The target is the UPF0102 protein HMPREF9083_0315 from Dialister.

Target sequence: MKKSEFGRYGEELAEKYLEKKGFKLLAKNFRRRHGEIDLIMQDGETWVFVEVKARTNKRFGEPIESVTPYKREHIRYCANMYLYMKQEEDRQVRFDVVEIMIYPGKEPVYRHVVNAF

Starting minibinder sequence: QPRPVREEYFRDLERGRRFRLFYVRTDRDLDPNDPRFRNAIRVLVEDRRGRRRLVLFFPDTGFVYVIRLR

Computed backbone of the complex, before any changes:
């Protein structure tokens, strides 16, 4: 699977996983020049900015890698712009991570970290 | 402790509603008329202490500056 196809597949898996948990999709791949938000979802009244981490080469029990300070900053800039464009600058927001472990011939394994960053 | 990104609430003076931003604080006074800022989206806001600020949104990058007005 090509790298860009793999990333897109991971995001599709994360979207469907969150939808099964009752989240609604607001946007995918909201991009500015120096950053992007993989998924923007709605969880009740909260708008959730989601970083998706799809992996095929894993170490069992390893903690989820934290979102780097640089990426954290640029996701927040993208979030500012998204909220401004939607005129929702006072909306309750949250920044989550969804990690997906993908193995050939097996079901994906999901880990969802609420307020990850 | 230094924080790389701040969360701060303002009142949008044109629309009269609360306006929350995530941004990195700068210690510099920026010139709002600097040609580098000509394409910024400009929002006049009031901070929690009643001071007027100019918010510069850069739609291409998503960057934000908050400039003190005198």
């Amino acid at each position: 699977m090509k790298k860009s196809e793999f990333g897109r597949y991971g995001e599709e898996l994360a979207e469907k996983y969150l939808e099964k948990k009752g989240f609604k999709l607001l946007a995918k791949n909201f991009r500015r020049r120096h950053g992007e938000i993989d998924l923007i979802m709605q969880d009740g009244e909260t708008w959730v900015f989601v970083e998706v981490k799809a992996r095929t080469n894993k170490r069992f029990g390893e903690p989820i890698e934290s979102v780097t300070p640089y990426k954290r900053e640029h996701i927040r800039y993208c979030a500012n712009m998204y909220l401004y464009m939607k005129q929702e600058e006072d909306r309750q927001v949250r920044f989550d991570v969804v990690e997906i472990m993908i193995y050939p011939g097996k079901e994906p394994v999901y880990r969802h970290v609420v307020n990850a960053f | 402790q230094p924080r790389p990104v701040r969360e701060e609430y303002f009142r949008d003076l044109e629309r009269g509603r609360r306006f929350r931003l995530f941004y990195v604080r700068t210690d510099r006074d920026l010139d709002p008329n600097d040609p580098r800022f000509r394409n910024a989206i400009r929002v006049l806001v009031e901070d929690r202490r009643g001071r007027r600020r100019l918010v510069l949104f850069f739609p291409d990058t998503g960057f934000v500056y908050v400039i003190r007005l005198r």

All structures and binding effects described here are computed predictions, and none has been measured.

Q: What happens when Phe63Tyr adds a hydroxyl to a ring on the binder's fifth strand?

A: The modelled interface is essentially unchanged, and the starting design stays. Phe63 lies against the target's His34, His74 and Tyr77. Tyrosine keeps the packing with His34 and Tyr77 and forms a hydrogen bond to His74. The site seems to accommodate the hydroxyl without rewarding it.

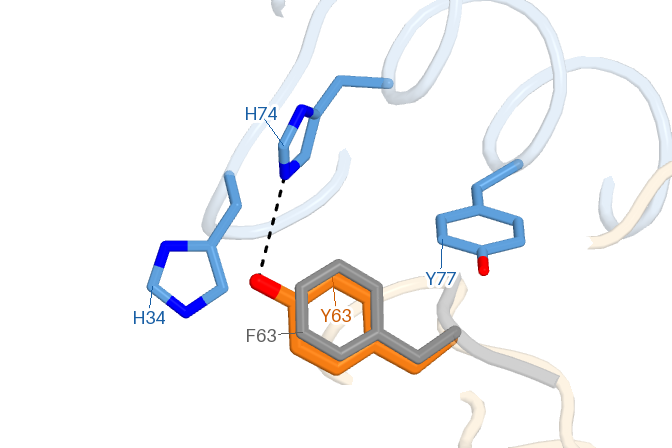
Phe63Tyr beside target His34, His74 and Tyr77, with the old side chain gray, the new one orange and target residues blue. These views use one predicted model apiece and draw its polar contacts as dashes; the text counts only contacts that most of the models share.

Q: How do Phe19Tyr on the second strand and Val64Ser on the fifth fare together?

A: The pair is computed to be strongly unfavorable and is dropped. Phe19 rests against target Tyr84 and Glu89, and Val64 against target Asn80. The variant cannot be placed reliably on the target, so its contacts are unknown. Both substitutions make a packing residue more polar, but either could be responsible.

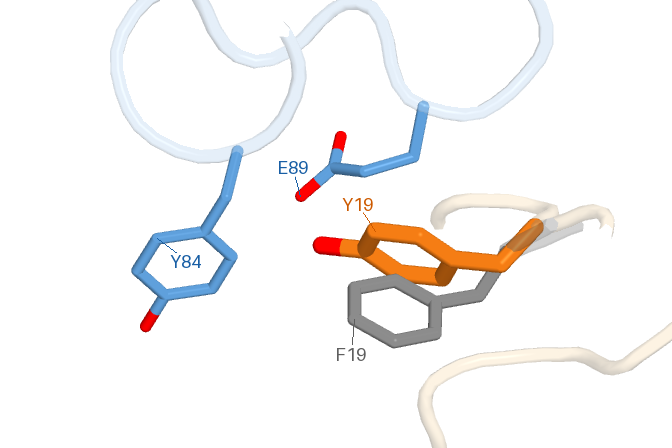
Phe19Tyr laid onto the earlier design's pose, with target Tyr84 and Glu89.

Q: What does the loop substitution Val24Met do?

A: The modelled interface deteriorates, so valine stays. Both side chains pack against Glu73 on a target helix, and the contacts do not explain the difference. Possibly the longer, more flexible methionine costs more to hold in place while offering nothing to a carboxylate.

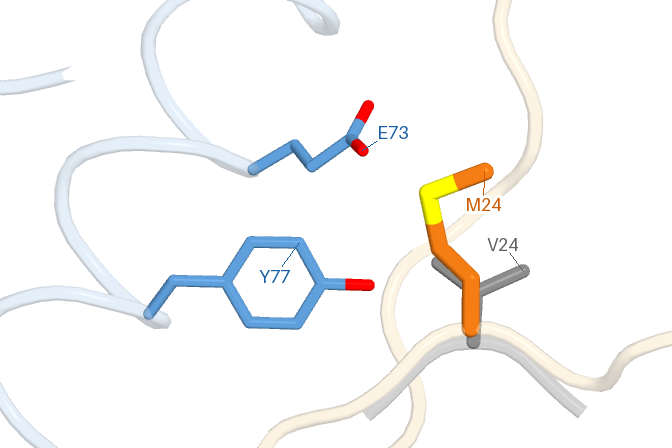
Val24Met with target Glu73 and Tyr77.

Q: How does the design respond to Arg20Trp on the second strand?

A: The substitution is computed to be highly unfavorable and is not kept. Arg20 makes a backbone-to-backbone hydrogen bond with target Glu89, hydrogen-bonds to the backbone of target Arg91 and packs against target Val93. With tryptophan, no dependable binding arrangement emerges. A rigid, bulky ring may be a poor replacement for a slender hydrogen-bond donor beside this target loop.

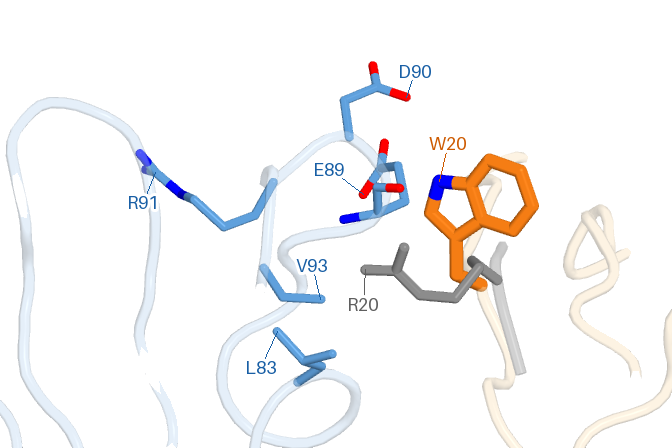
Arg20Trp with target Leu83, Glu89, Asp90, Arg91 and Val93.

Q: What follows from Pro59Arg in a binder loop?

A: The modelled interface deteriorates sharply, and the starting design remains the best design so far. The backbone of Pro59 hydrogen-bonds to target Arg32, whereas the variant's position is too uncertain to assign contacts. Replacing proline frees the backbone and here also adds a charge, but the cause of the loss in this sequence is unclear.

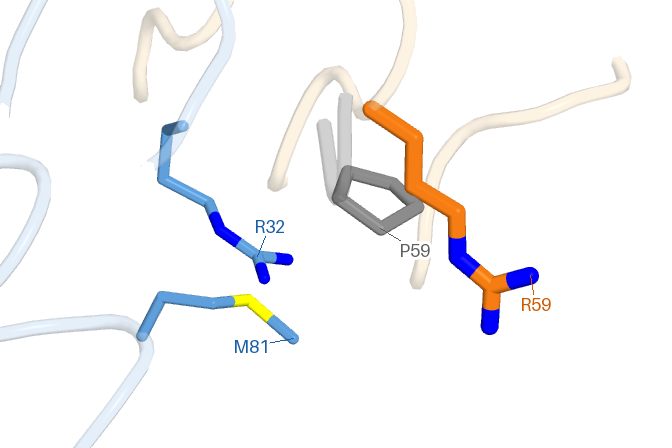
Pro59Arg overlaid on the earlier design's pose, with target Arg32 and Met81.

Q: What is the effect of two strand substitutions, Arg18Thr and Val64His?

A: Together they are computed to be very unfavorable, and neither is retained. Arg18 forms a salt bridge with target Asp90, which the short, neutral threonine only grazes. Nearby, binder Arg20 loses its backbone hydrogen bond with target Glu89. Position 64 shifts from target Asn80 to Tyr77, and binder Leu21 and Tyr23 gain packing. A weaker hold on the target's acidic loop is a plausible cause, though the histidine may also contribute.

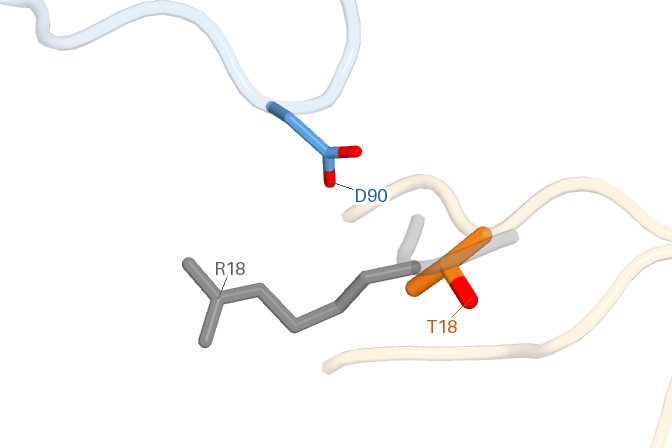
Arg18Thr with target Asp90.

Q: How does Ile41Arg on the third strand perform alongside the loop substitution Asp60Asn?

A: The modelled interface deteriorates greatly, so both are discarded. Ile41 packs against target Tyr84, while Asp60 holds target Arg33 through a salt bridge and a hydrogen bond between backbones. The variant has no trustworthy placement. It puts a charge at a hydrophobic contact and removes one from an ion pair, and this step cannot separate the effects.

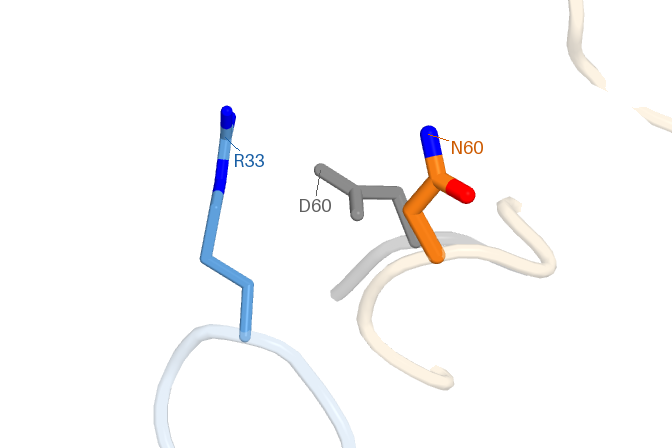
Asp60Asn laid onto the earlier design's pose, with target Arg33.

Q: What happens with Phe57Ile on the fourth strand?

A: The modelled interface improves, making this the best design so far. Isoleucine packs against target Tyr84, as phenylalanine does. Binder Ile41 and Pro59 now reach target Met81, while binder Thr61 and Phe63 lose their packing with target His34. The smaller, branched side chain suits a strand and may let its neighbors settle closer to the target helix.

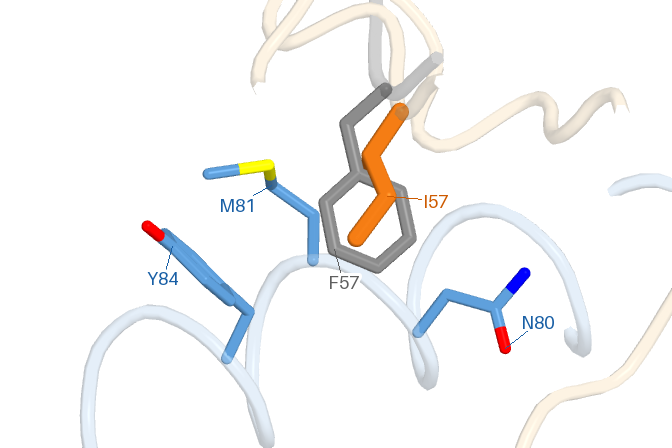
Phe57Ile with target Asn80, Met81 and Tyr84.

Q: With Ile57 in place, what do the loop substitutions Val24Arg and Pro59Arg do?

A: The combination is computed to be favorable, and both are carried forward. Val24, which at this point only brushes target Tyr77, becomes an arginine that forms a salt bridge with target Glu73. Arg59 keeps the backbone hydrogen bond to target Arg32 but gives up proline's packing with target Met81. Binder Phe63 also regains target His34.

The new salt bridge is an appealing explanation, but this step does not isolate it. Pro59Arg alone is strongly unfavorable in the starting model, so its effect appears to depend on the rest of the binder.

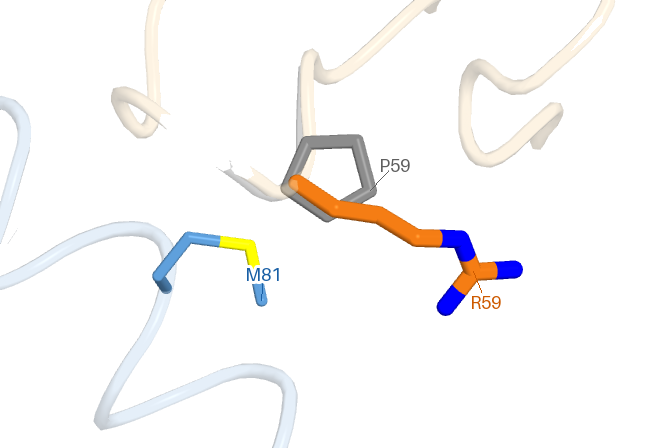
Pro59Arg with target Met81.

Q: How do Ile41Gly on the third strand and Thr61Tyr in a loop affect the design?

A: The modelled interface deteriorates severely, and the pair is set aside. Ile41 packs against target Met81 and Tyr84, whereas glycine hardly reaches Tyr84. Tyr61 keeps threonine's contact with target Arg33 and adds packing and a backbone hydrogen bond with target His34. However, binder Asp60 loses its salt bridge, and binder Gly62 its hydrogen bond to target Asn80. Lost hydrophobic bulk, a disturbed loop or both could outweigh the gains.

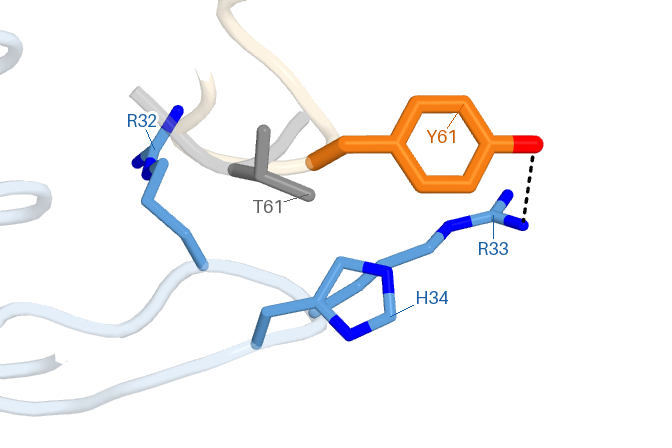
Thr61Tyr with target Arg32, Arg33 and His34.

Q: What comes of replacing two binder arginines through Arg18Asn and Arg24Lys?

A: This is computed to be strongly unfavorable, so both arginines stay. Lys24 preserves the salt bridge with target Glu73, but Asn18 loses the one with target Asp90 and makes only glancing contact. As with the earlier threonine, the contacts point toward position 18, although neither step changes it alone.

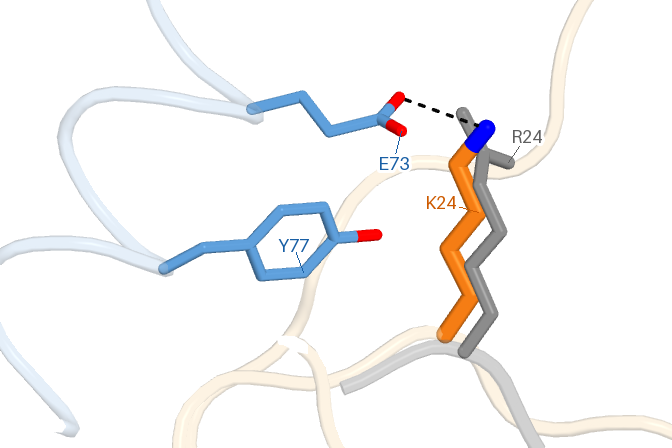
Arg24Lys with target Glu73 and Tyr77.

Q: How does Ile57Tyr on the fourth strand compare with the best design so far?

A: The modelled interface deteriorates, and isoleucine is retained. In the current design Ile57 only skims target Met81 and Tyr84, while tyrosine packs against both and against Asn80. Yet binder Ile41 loses target Met81, and binder Gly62 loses its hydrogen bond to target Asn80. Isoleucine outperforms both phenylalanine and tyrosine in the predictions, which suggests that a ring here compromises its neighbors' fit.

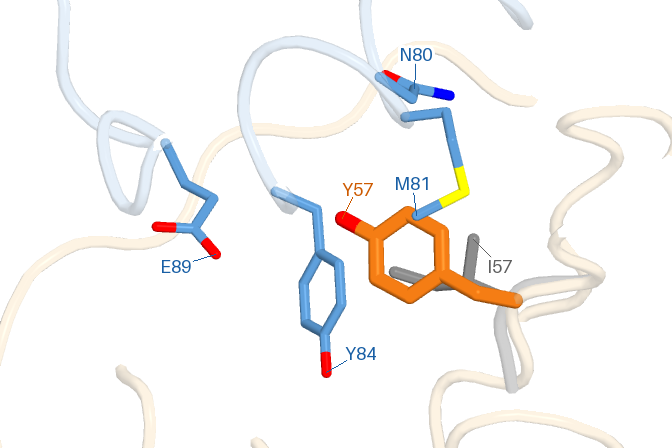
Ile57Tyr with target Asn80, Met81, Tyr84 and Glu89.

Q: What happens when Asp60Glu lengthens an acidic loop residue?

A: The computed effect is about neutral, and aspartate stays. Glutamate makes the same salt bridge and backbone hydrogen bond with target Arg33. The flexible arginine can presumably meet a carboxylate at either length.

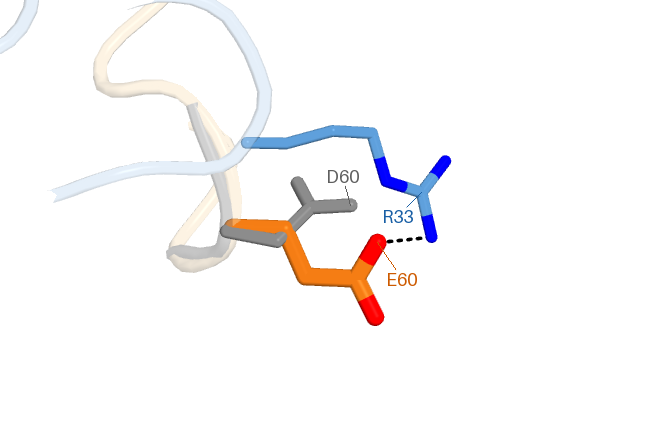
Asp60Glu with target Arg33.

Q: What do Arg15Ser in a loop and Tyr23Phe on the second strand do together?

A: They are computed to be unfavorable and are not adopted. Arg15 lightly touches target Gln87 and Glu89, while serine has no consistent contact. Position 23 only grazes target Tyr77 with either ring, and binder Arg18 loses its packing against target Asp90. Less positive charge near the acidic loop may matter, but these marginal contacts do not settle the cause.

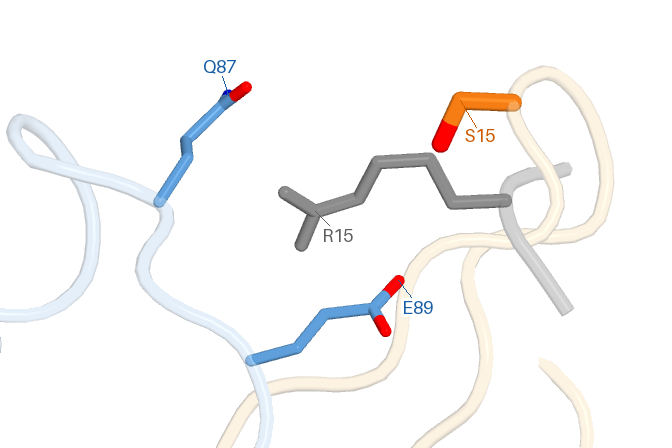
Arg15Ser with target Gln87 and Glu89.

Q: How does Asp60Glu fare when combined with Phe63Glu on the fifth strand?

A: The modelled interface holds roughly level, leaving the best design so far unchanged. Glu60 maintains the bonds to target Arg33. Glu63 still packs against target Tyr77 but loses phenylalanine's contacts with target His34 and His74. Binder Val5, Phe22 and Val64 gain packing, which may compensate. A ring at position 63 appears dispensable, at least in this combination.

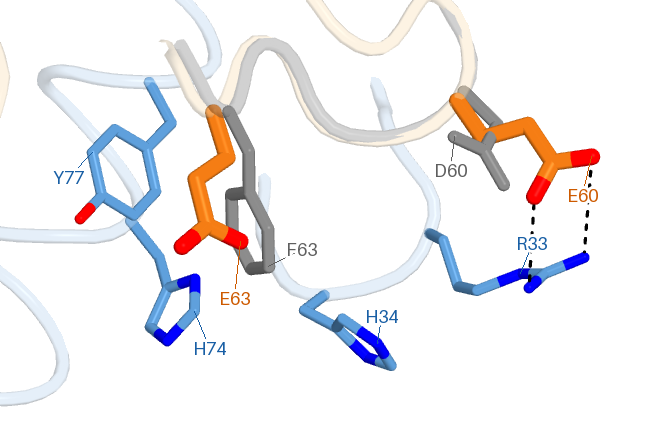
Asp60Glu and Phe63Glu with target Arg33, His34, His74 and Tyr77.

Q: What results when Arg59Glu reverses a loop charge?

A: The reversal is computed to be highly unfavorable, and Arg59 remains. Glutamate keeps the backbone hydrogen bond to target Arg32 and adds packing against target Met81, so the contacts do not account for the loss. An electrostatic penalty, perhaps from placing another acid beside binder Asp60, is one possibility.

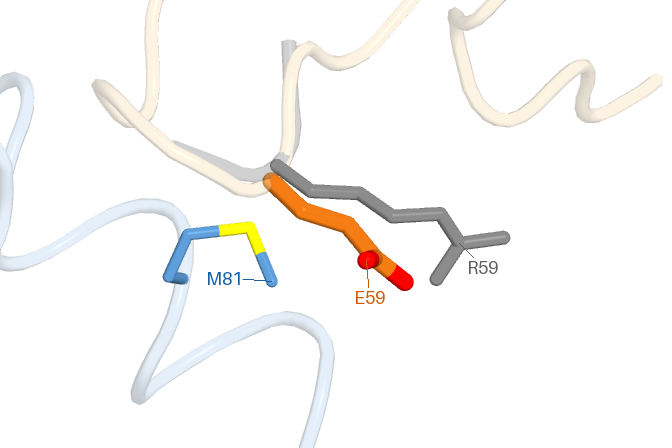
Arg59Glu with target Met81.

Q: How does the same loop respond to Asp60Leu?

A: The modelled interface deteriorates drastically, and the substitution is rejected. Leucine cannot reproduce aspartate's salt bridge with target Arg33, and no reliable complex is predicted. Since glutamate is tolerated and the pair containing asparagine is not, negative charge is probably what this position needs.

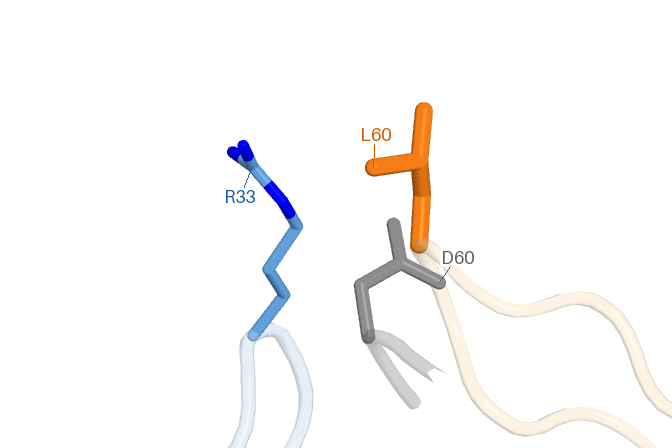
Asp60Leu with target Arg33.

The best design overall carries Val24Arg, Phe57Ile and Pro59Arg. Its modelled interface improves greatly on the starting one and is predicted with confidence.

Final sequence: QPRPVREEYFRDLERGRRFRLFYRRTDRDLDPNDPRFRNAIRVLVEDRRGRRRLVLIFRDTGFVYVIRLR

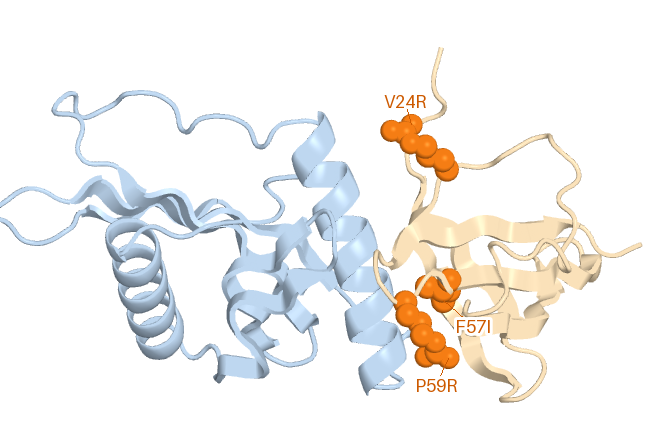
The final complex, with the target pale blue, the binder pale orange and the side chains that differ from the start as orange spheres.

The predictions favor a binder that matches the target's charges around a closely fitting helical surface. Binder Arg17 and Arg18 pair with target Glu89 and Asp90, and binder Arg20 hydrogen-bonds to the backbone of the same loop. A positive side chain at binder position 24 meets target Glu73, while position 60 needs an acid, aspartate or glutamate, for target Arg33. At binder position 59, arginine is much preferred to glutamate, but it is accepted only in the designs that also change positions 24 and 57.

Along the target helix, binder Phe22 lies against Arg76 and Asn80, and binder Ile41 supplies hydrophobic packing against Met81 and Tyr84. The models prefer compact isoleucine to an aromatic ring at binder position 57, whereas position 63 is more permissive. They disfavor tryptophan at 20, methionine at 24 and leucine at 60. Paired substitutions also argue, less directly, against replacing Arg18, Ile41 or Val64. Extra packing alone is a poor guide, because several variants gain it while their predicted binding worsens.